# Shaping a nanobody against an Imm53 immunity protein

The target is an Imm53 family immunity protein from Pectobacterium: MNNEILLYLQSWYLSKCNGEWEHHHGIDISTIDNPGWKVVLTGENGRRSIEMNNDLDESDWVVIKANDGEFKAYGDPEKLNFIFEKLKEWLD

The starting binder is a nanobody: QVQLVESGGGLVRTGGSLRLSCAASGSGSWFVFFKWYRQAPGLQREWIATIILRNAKFYASSVEGRFTGSRENEETVYLYLNNLEPEDTAVYYCEVTDGSTDRNYWGQGTQVTVSS

Predicted complex (target, then binder):
């Protein structure tokens, strides 16, 4: 596993914390029973929109919908790192 | 606010075919996962298919090869029931996951009856 993305997200979170923002916003990562991953980030603004539906087969899929303030993604069990890469791109 | 309606059930002979429809609606919704379940009298509800995208689809072993799901668009999926047997008699339910609210919604169900 590449630690670079984890350290990036950790630094981003620290940069957002101001005594108020972190009470309402952040990153949620969970497994889902489809099976797969769900990743949600809230509390941004002014970001570009993303809509991605990668659909190779029953075991290789990911859907991402992000707007100026929220990133939300679902992916198959092997997609966590891919989703984090796209999240980092959205945050860059 | 989210409404989900199944249709297309009916009475069919053994070996016959049906197409079930599931239509979801709701302002501001993002429908991510559609799932089909069925429930025969006296039995527990059984998962039979999950439809995410055109190719990202999965089936229970009990129906694989006979049933095929398809996603028409963001709001509508179909389930094609082929080579039906009396054991397929059940109420068929659709479930949708709305990514905007993180909630799941069920339809009322549509009856499929397979006669010999």
């Amino acid at each position: 596993m590449n630690n670079e993305i984890l350290l990036y997200l950790q630094s981003w979170y620290l940069s957002k914390c101001n005594g108020e923002w972190e009470h309402h916003h952040g990153i949620d990562i969970s497994t889902i029973d489809n099976p797969g991953w769900k990743v949600v980030l809230t509390g941004e603004n002014g970001r570009r929109s993303i809509e991605m539906n990668n659909d190779l087969d029953e075991s290789d899929w990911v859907v991402i919908k992000a707007n100026d303030g929220e990133f939300k993604a679902y992916g198959d069990p092997e997609k966590l790192n891919f989703i984090f890469e796209k999240l980092k791109e959205w945050l860059d | 606010q989210v409404q989900l309606v199944e249709s297309g059930g009916g009475l069919v002979r053994t070996g016959g075919s049906l197409r079930l429809s599931c239509a979801a609606s709701g302002s501001g919704s993002w429908f991510v996962f559609f799932k089909w379940y069925r429930q025969a009298p006296g039995l527990q509800r059984e998962w039979i298919a999950t439809i995410i995208l055109r190719n990202a689809k999965f089936y229970a072993s009990s129906v694989e090869g006979r049933f095929t799901g398809s996603r028409e668009n963001e709001e509508t999926v179909y389930l094609y029931l082929n080579n039906l047997e009396p054991e397929d008699t059940a109420v068929y339910y659709c479930e949708v996951t709305d990514g905007s609210t993180d909630r799941n919604y069920w339809g009322q169900g549509t009856q499929v009856t397979v006669s010999s």

Numbering runs sequentially along each chain. Every structure and binding outcome here comes from computation, with nothing measured in the lab.

The site is mostly strands, where the target's Trp61, Val63 and Tyr74 offer greasy surface among charged residues. The binder's CDR1 rests on this surface, CDR2 hydrogen-bonds to the target's Asp55, and CDR3 meets the target's Lys38 and Lys72. Each round edits the working design, meaning the best so far.

## Round 1: Phe33→Leu/Arg54→Asn

If these edits go in, the target is predicted to find the binder a looser partner. Phe33 in CDR1 touches the target's Ile32, Asn34, Trp61 and Tyr74, while leucine reaches only Asn34. In CDR2, the binder's Asn54 keeps the backbone hydrogen bond to the target's Asp55. Losing the ring is the likelier cost.

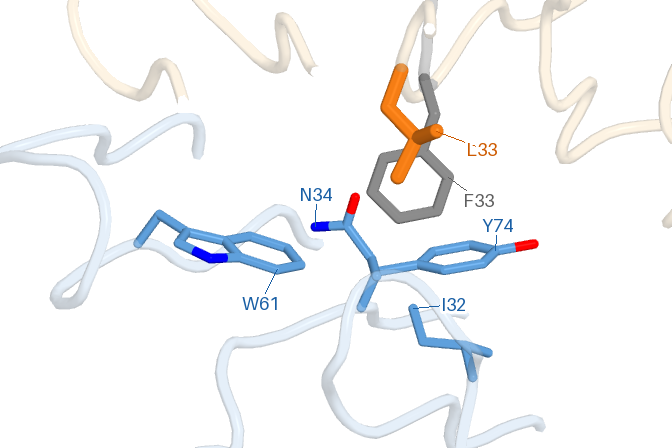
Phe33→Leu beside Ile32, Asn34, Trp61 and Tyr74, with the old side chain gray, the new one orange and the target's residues blue. Here and below, any dashes link polar atoms that lie close in one sampled model; the description keeps to bonds found in a majority of the models.

## Round 2: Leu53→Ser/Arg54→Thr

Once this pair is in the sequence, predicted affinity is lower. Leu53 in CDR2 lies against the target's Asn53, Asp55 and Val63. Serine touches only Asp55, gaining a hydrogen bond, and the binder's Thr54 preserves the backbone bond. Burying a polar group may be a poor trade here, but either edit could be responsible.

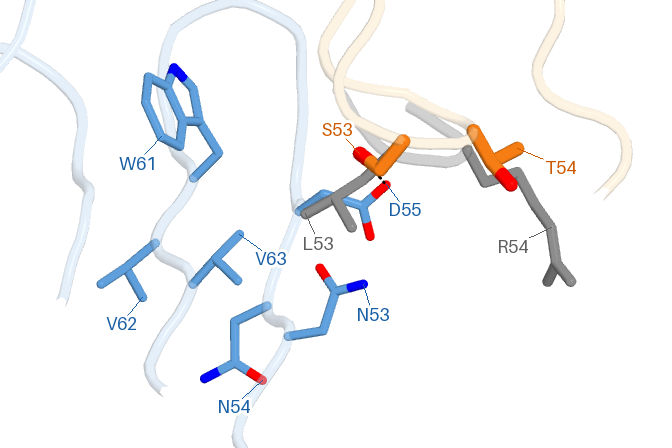
Leu53→Ser/Arg54→Thr near the target's Asn53, Asp55 and Val63.

## Round 3: Leu53→Tyr/Ser100→Tyr

Following these edits, modelled binding is far worse than for the working design. No reliable bound arrangement emerges, so there are no new contacts to read. Tyrosine may crowd Leu53's place, or sit badly in CDR3, where Ser100 only grazes the target's Lys72.

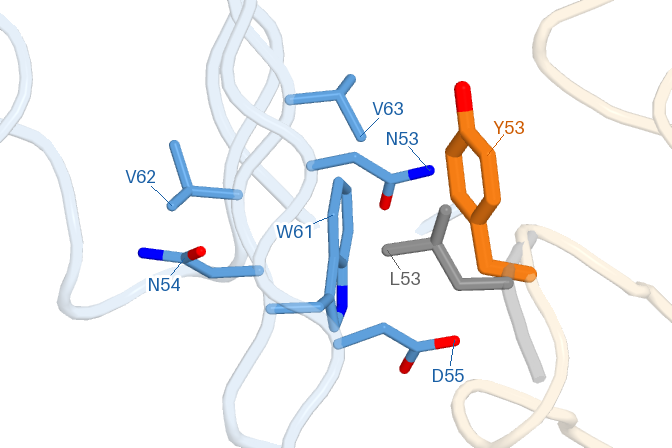
Leu53→Tyr near the target's Asn53, Asp55, Trp61 and Val63.

## Round 4: Trp30→Phe/Gly99→Ser

If we introduce this pair, we expect looser binding. Trp30 in CDR1 spans the target's Val63, Lys65, Lys72 and Tyr74, and phenylalanine covers only the first two. Ser99 in CDR3 adds a hydrogen bond to Tyr74, while the binder's Lys35 loses one to the target's Asn34. The smaller ring plausibly costs more than serine recovers.

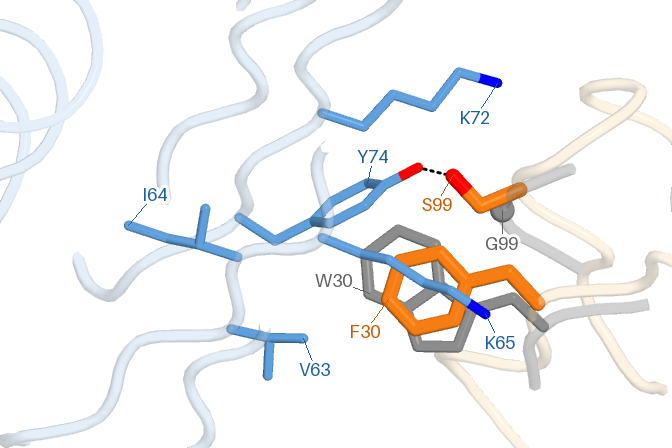
Trp30→Phe/Gly99→Ser with the target's Val63, Lys65, Lys72 and Tyr74.

## Round 5: Trp30→Thr/Phe58→Arg

These edits should make a looser partner, according to the prediction. Thr30 touches only the target's Lys65. In CDR2, Arg58 gives up phenylalanine's contacts with the target's Glu58 and Trp61 for one with Pro35, forming no salt bridge. Two rings leave at once, so neither can take all the blame.

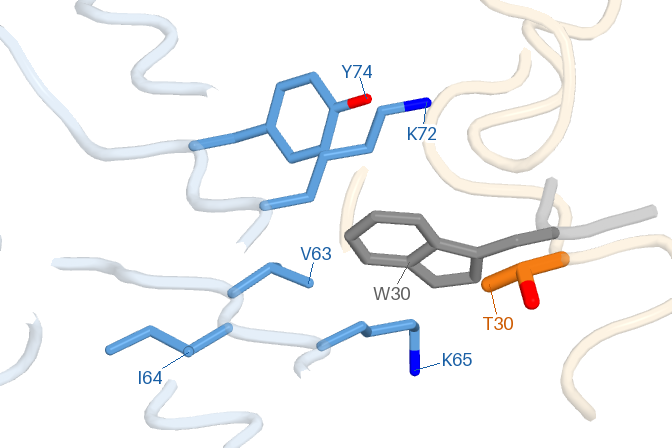
Trp30→Thr facing the target's Val63, Lys65, Lys72 and Tyr74.

## Round 6: Ala56→Val/Gly99→Thr

With both in the sequence, computed affinity is about unchanged. Val56 in CDR2 loses alanine's backbone bond to the target's Asp55 but spreads over Asp55, Asp57, Glu58 and Trp61. Thr99 leans on the target's Tyr74, which the binder's Trp30 and Val32 now leave. Gains and losses seem to cancel, and the working design stays.

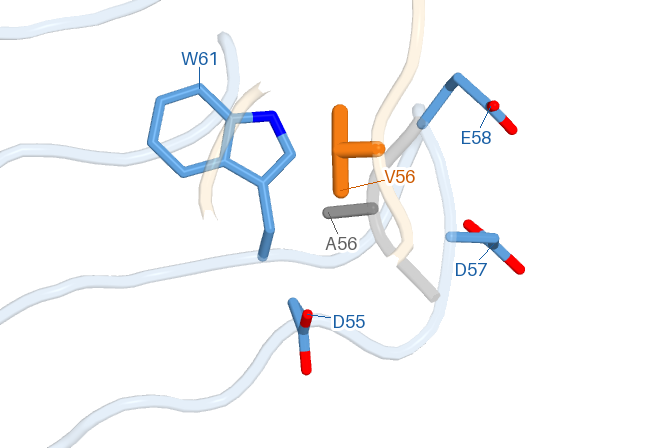
Ala56→Val among the target's Asp55, Asp57, Glu58 and Trp61.

## Round 7: Leu53→Gly/Lys57→Asn

After these CDR2 edits, the target is predicted to be bound about as well as before. Gly53 surrenders leucine's packing, and Asn57, like lysine, hardly meets the target's Glu58. Neighbouring binder residues pick up the target's Leu56, Asp57 and Pro35, perhaps because glycine lets the loop settle differently. Leucine is apparently dispensable in this setting, though we keep it.

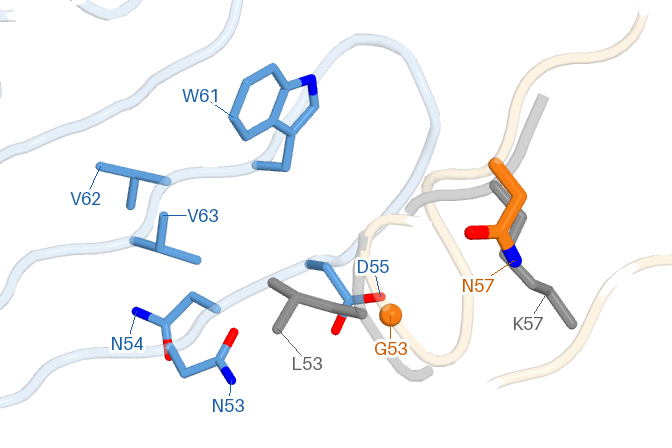
Leu53→Gly near the target's Asn53, Asp55 and Val63.

## Round 8: Lys57→Arg/Ser100→Ala

With this pair, we expect roughly steady binding. Old and new side chains alike only brush the target, at its Glu58 and Lys72 respectively. Conservative swaps at the rim have little to change, and neither is kept.

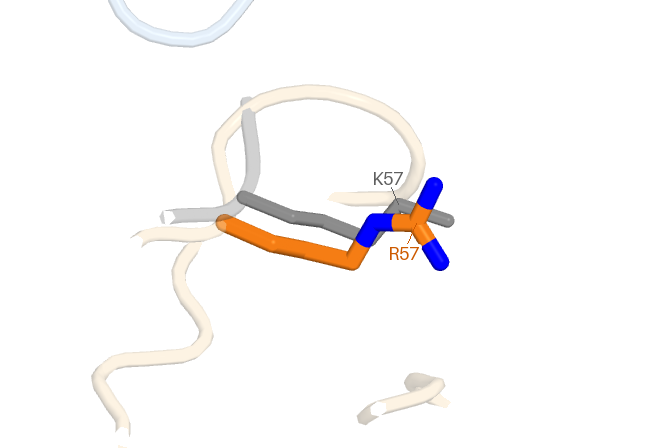
Lys57→Arg, with no target residue close enough to draw.

## Round 9: Trp30→Phe/Val32→Ala

Given these CDR1 edits, the target is predicted to find a looser partner. Phe30 retains tryptophan's partners this time, and Ala32 still touches the target's Tyr74. However, the binder's Phe33 leaves the target's Trp61, and its Asp102 loses a salt bridge to the target's Lys72. Smaller side chains may let the interface shift.

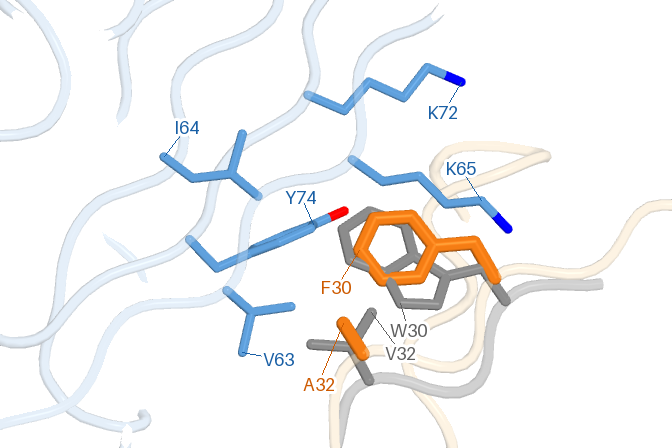
Trp30→Phe/Val32→Ala against the target's Val63, Lys65, Lys72 and Tyr74.

## Round 10: Trp30→Phe/Ala56→Thr

Once these are in, modelled affinity drops. Phe30 misses the target's Lys72. Thr56 hydrogen-bonds to the target's Asp55 and Asp57 backbone, but the binder's Asn55 loses its bond to the Asp55 backbone. Trp30→Phe has fared worse with each companion edit, suggesting that the larger ring matters.

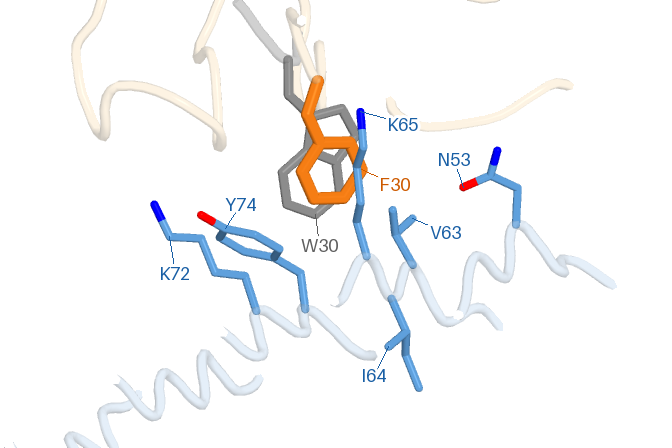
Trp30→Phe near the target's Val63, Lys65, Lys72 and Tyr74.

## Round 11: Arg54→Pro/Asp102→Arg

Following this pair, predicted binding is far worse than for the working design. The complex cannot be modelled with confidence. Asp102 in CDR3 normally forms salt bridges with the target's Lys38 and Lys72, so arginine there would likely be repelled. Proline also removes a backbone hydrogen-bond donor from CDR2.

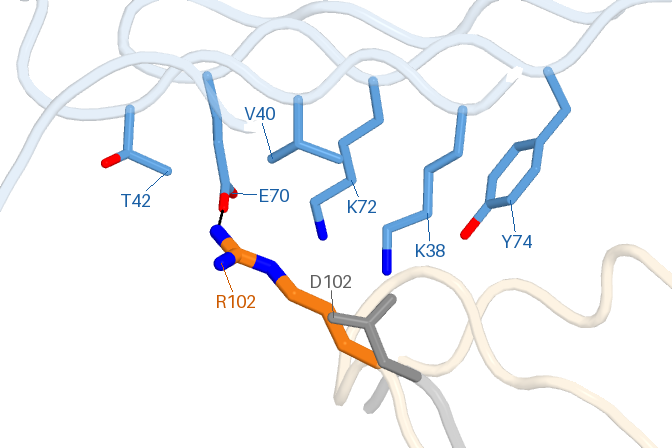
Asp102→Arg near the target's Lys38, Glu70, Lys72 and Tyr74.

## Round 12: Arg54→Pro/Ser100→Trp

If we introduce these edits, we expect tighter binding. Trp100 reaches the target's Lys65, Ala66 and Glu70, which serine left uncovered, and a broad ring suits the carbon stems of such charged residues. Pro54 loses the backbone bond to the target's Asp55, but the binder's Asn55 gains a bond there.

Both edits enter the working design. Proline is evidently tolerable, which points to Asp102→Arg as the trouble in round 11.

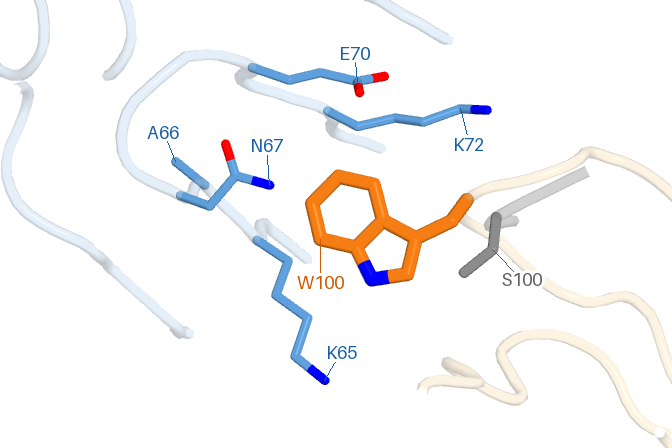
Ser100→Trp beside the target's Lys65, Ala66, Glu70 and Lys72.

## Round 13: Phe33→Tyr/Leu53→Ile

With these built in, the target is predicted to find a much looser partner. Tyr33 keeps the target's Tyr74 but loses Asn34, and Ile53 trades the target's Asn53 for Trp61. The binder's Asn55 and Asp102 each lose a hydrogen bond. The added hydroxyl or isoleucine's branching may fit poorly, but the contacts hardly explain so large a drop.

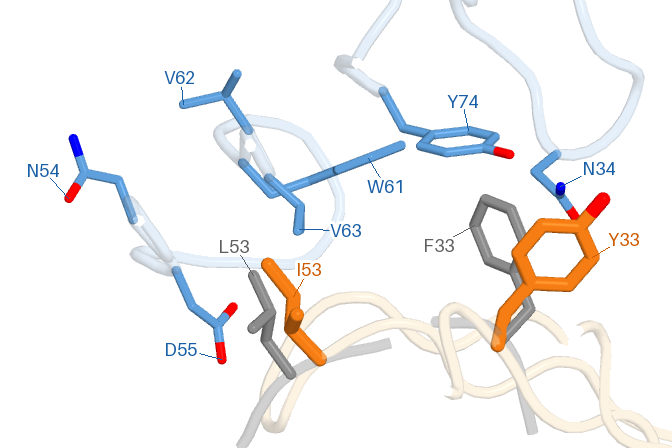
Phe33→Tyr/Leu53→Ile near the target's Asn34, Asp55, Trp61, Val63 and Tyr74.

## Round 14: Phe58→Leu/Gly99→Phe

Once this pair is in the sequence, predicted affinity is higher. Phe99 keeps glycine's backbone bond to the target's Lys72 and lays a ring across Val63, Lys65, Lys72 and Tyr74, taking over the last two from the binder's Trp30. Leu58 merely skims the target, so the new ring is the likelier source of the gain. Both edits carry forward.

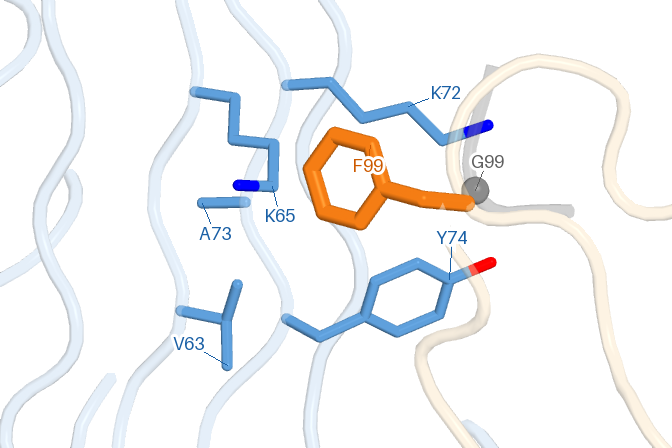
Gly99→Phe against the target's Val63, Lys65, Lys72 and Tyr74.

## Round 15: Asn55→His/Trp100→Ser

After these edits, modelled binding is far worse than for the working design. His55 in CDR2 keeps asparagine's bonds to the target's Asp55, adds another and reaches Asp57. Ser100, however, abandons tryptophan's packing and backbone bond, and the binder's Phe99 slips off the target's Val63 and Lys65. The two CDR3 rings may support each other.

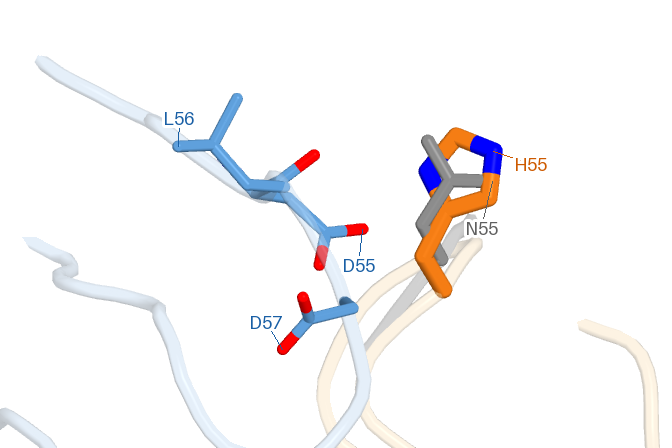
Asn55→His beside the target's Asp55, Leu56 and Asp57.

## Round 16: Phe99→Ser/Trp100→Asp

Introduce this pair and we expect looser binding. Ser99 retains the backbone bond to the target's Lys72 but packs against Tyr74 alone. Asp100 forms a salt bridge with the target's Lys65, and the binder's Trp30 returns to Lys72 and Tyr74. An exposed charge pair apparently cannot replace the surface those rings covered.

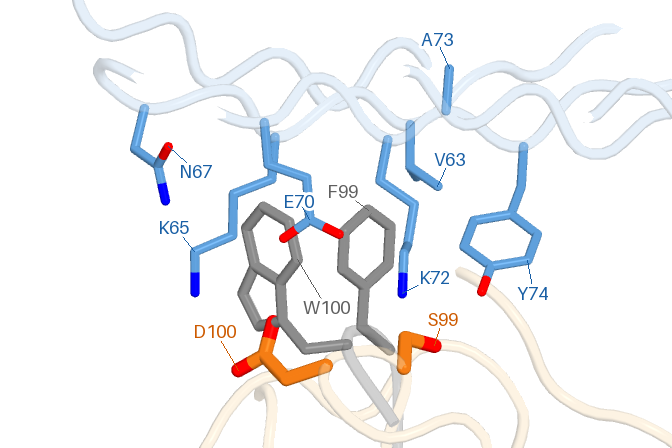
Phe99→Ser/Trp100→Asp near the target's Val63, Lys65, Glu70, Lys72 and Tyr74.

## Round 17: Leu53→Thr/Phe99→Glu

These edits are predicted to give the target a looser partner. Thr53 hydrogen-bonds to the target's Asp55 and touches Trp61, but leaves Asn53 and Val63. Glu99 bonds to the target's Tyr74 without forming a salt bridge to either nearby lysine. The binder's Ala56 and Trp100 lose backbone bonds too. Again, polar contacts seem a weak substitute for packing.

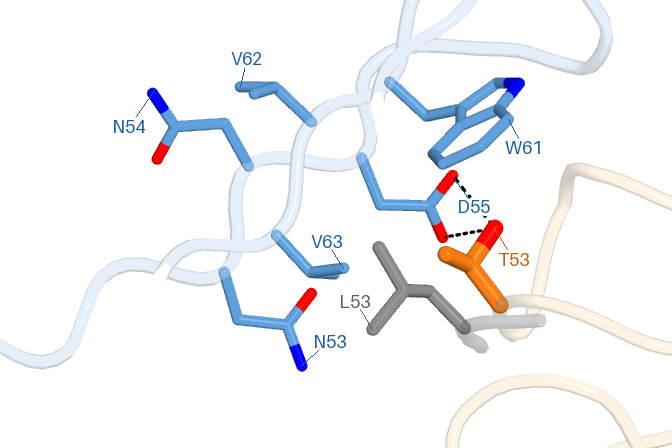
Leu53→Thr near the target's Asn53, Asp55, Trp61 and Val63.

## Round 18: Val32→Ile/Asn55→Lys

With both in the sequence, computed affinity rises. The binder's Ile32 adds the target's Val63 to valine's contact with Tyr74. Lys55 keeps its backbone bond to the target's Asp55, loses asparagine's side-chain bond and extends along Asp57. Positive charge plausibly suits this acidic stretch, although no salt bridge appears. Either edit could be helping, and both are kept.

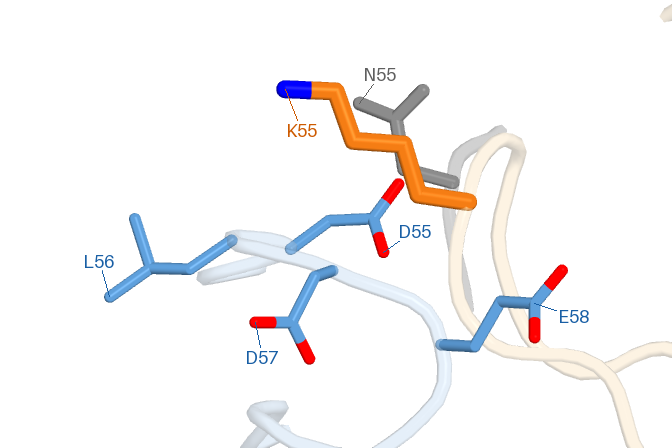
Asn55→Lys alongside the target's Asp55, Leu56, Asp57 and Glu58.

## The final design

Round 18 gives the best design overall: QVQLVESGGGLVRTGGSLRLSCAASGSGSWFIFFKWYRQAPGLQREWIATIILPKAKLYASSVEGRFTGSRENEETVYLYLNNLEPEDTAVYYCEVTDFWTDRNYWGQGTQVTVSS

It carries Val32→Ile/Arg54→Pro/Asn55→Lys/Phe58→Leu/Gly99→Phe/Ser100→Trp. Its interface is modelled with confidence, and its predicted binding is far better than the starting nanobody's.

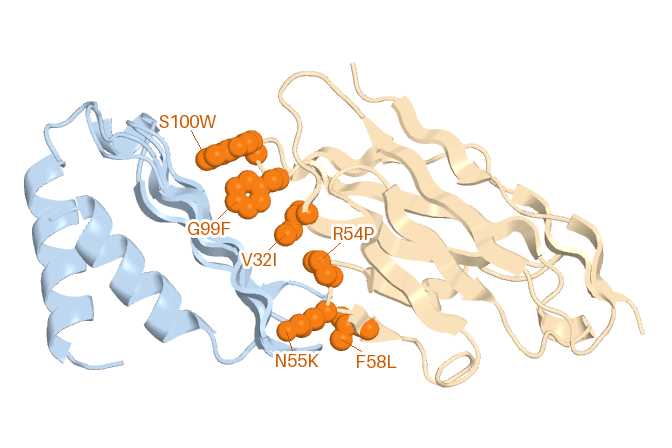
The whole final complex, with the target pale blue, the binder pale orange and side chains that differ from the start as orange spheres.

## What this target wants

Because edits came in pairs, these preferences are inferences. The predictions favor large aromatic side chains over the target's strands from Val63 to Tyr74: Phe99 and Trp100 in CDR3, with Trp30 in CDR1. The binder's Ile32 and Phe33 extend that greasy cover toward the target's Trp61. They also favor keeping the binder's salt bridges, Asp102 to the target's Lys38 and Lys72, and Lys35 to the target's Asp33.

In CDR2, the favored arrangement has backbone bonds from the binder's Lys55 and Ala56 to the target's Asp55. Binder position 53 accommodates leucine, or glycine in one pairing, while positions 54, 57 and 58 look more forgiving.

The predictions discourage shrinking the rings at binder positions 30, 33, 99 and 100, trading their packing for polar contacts, using tyrosine at 33, or placing a positive charge at 102.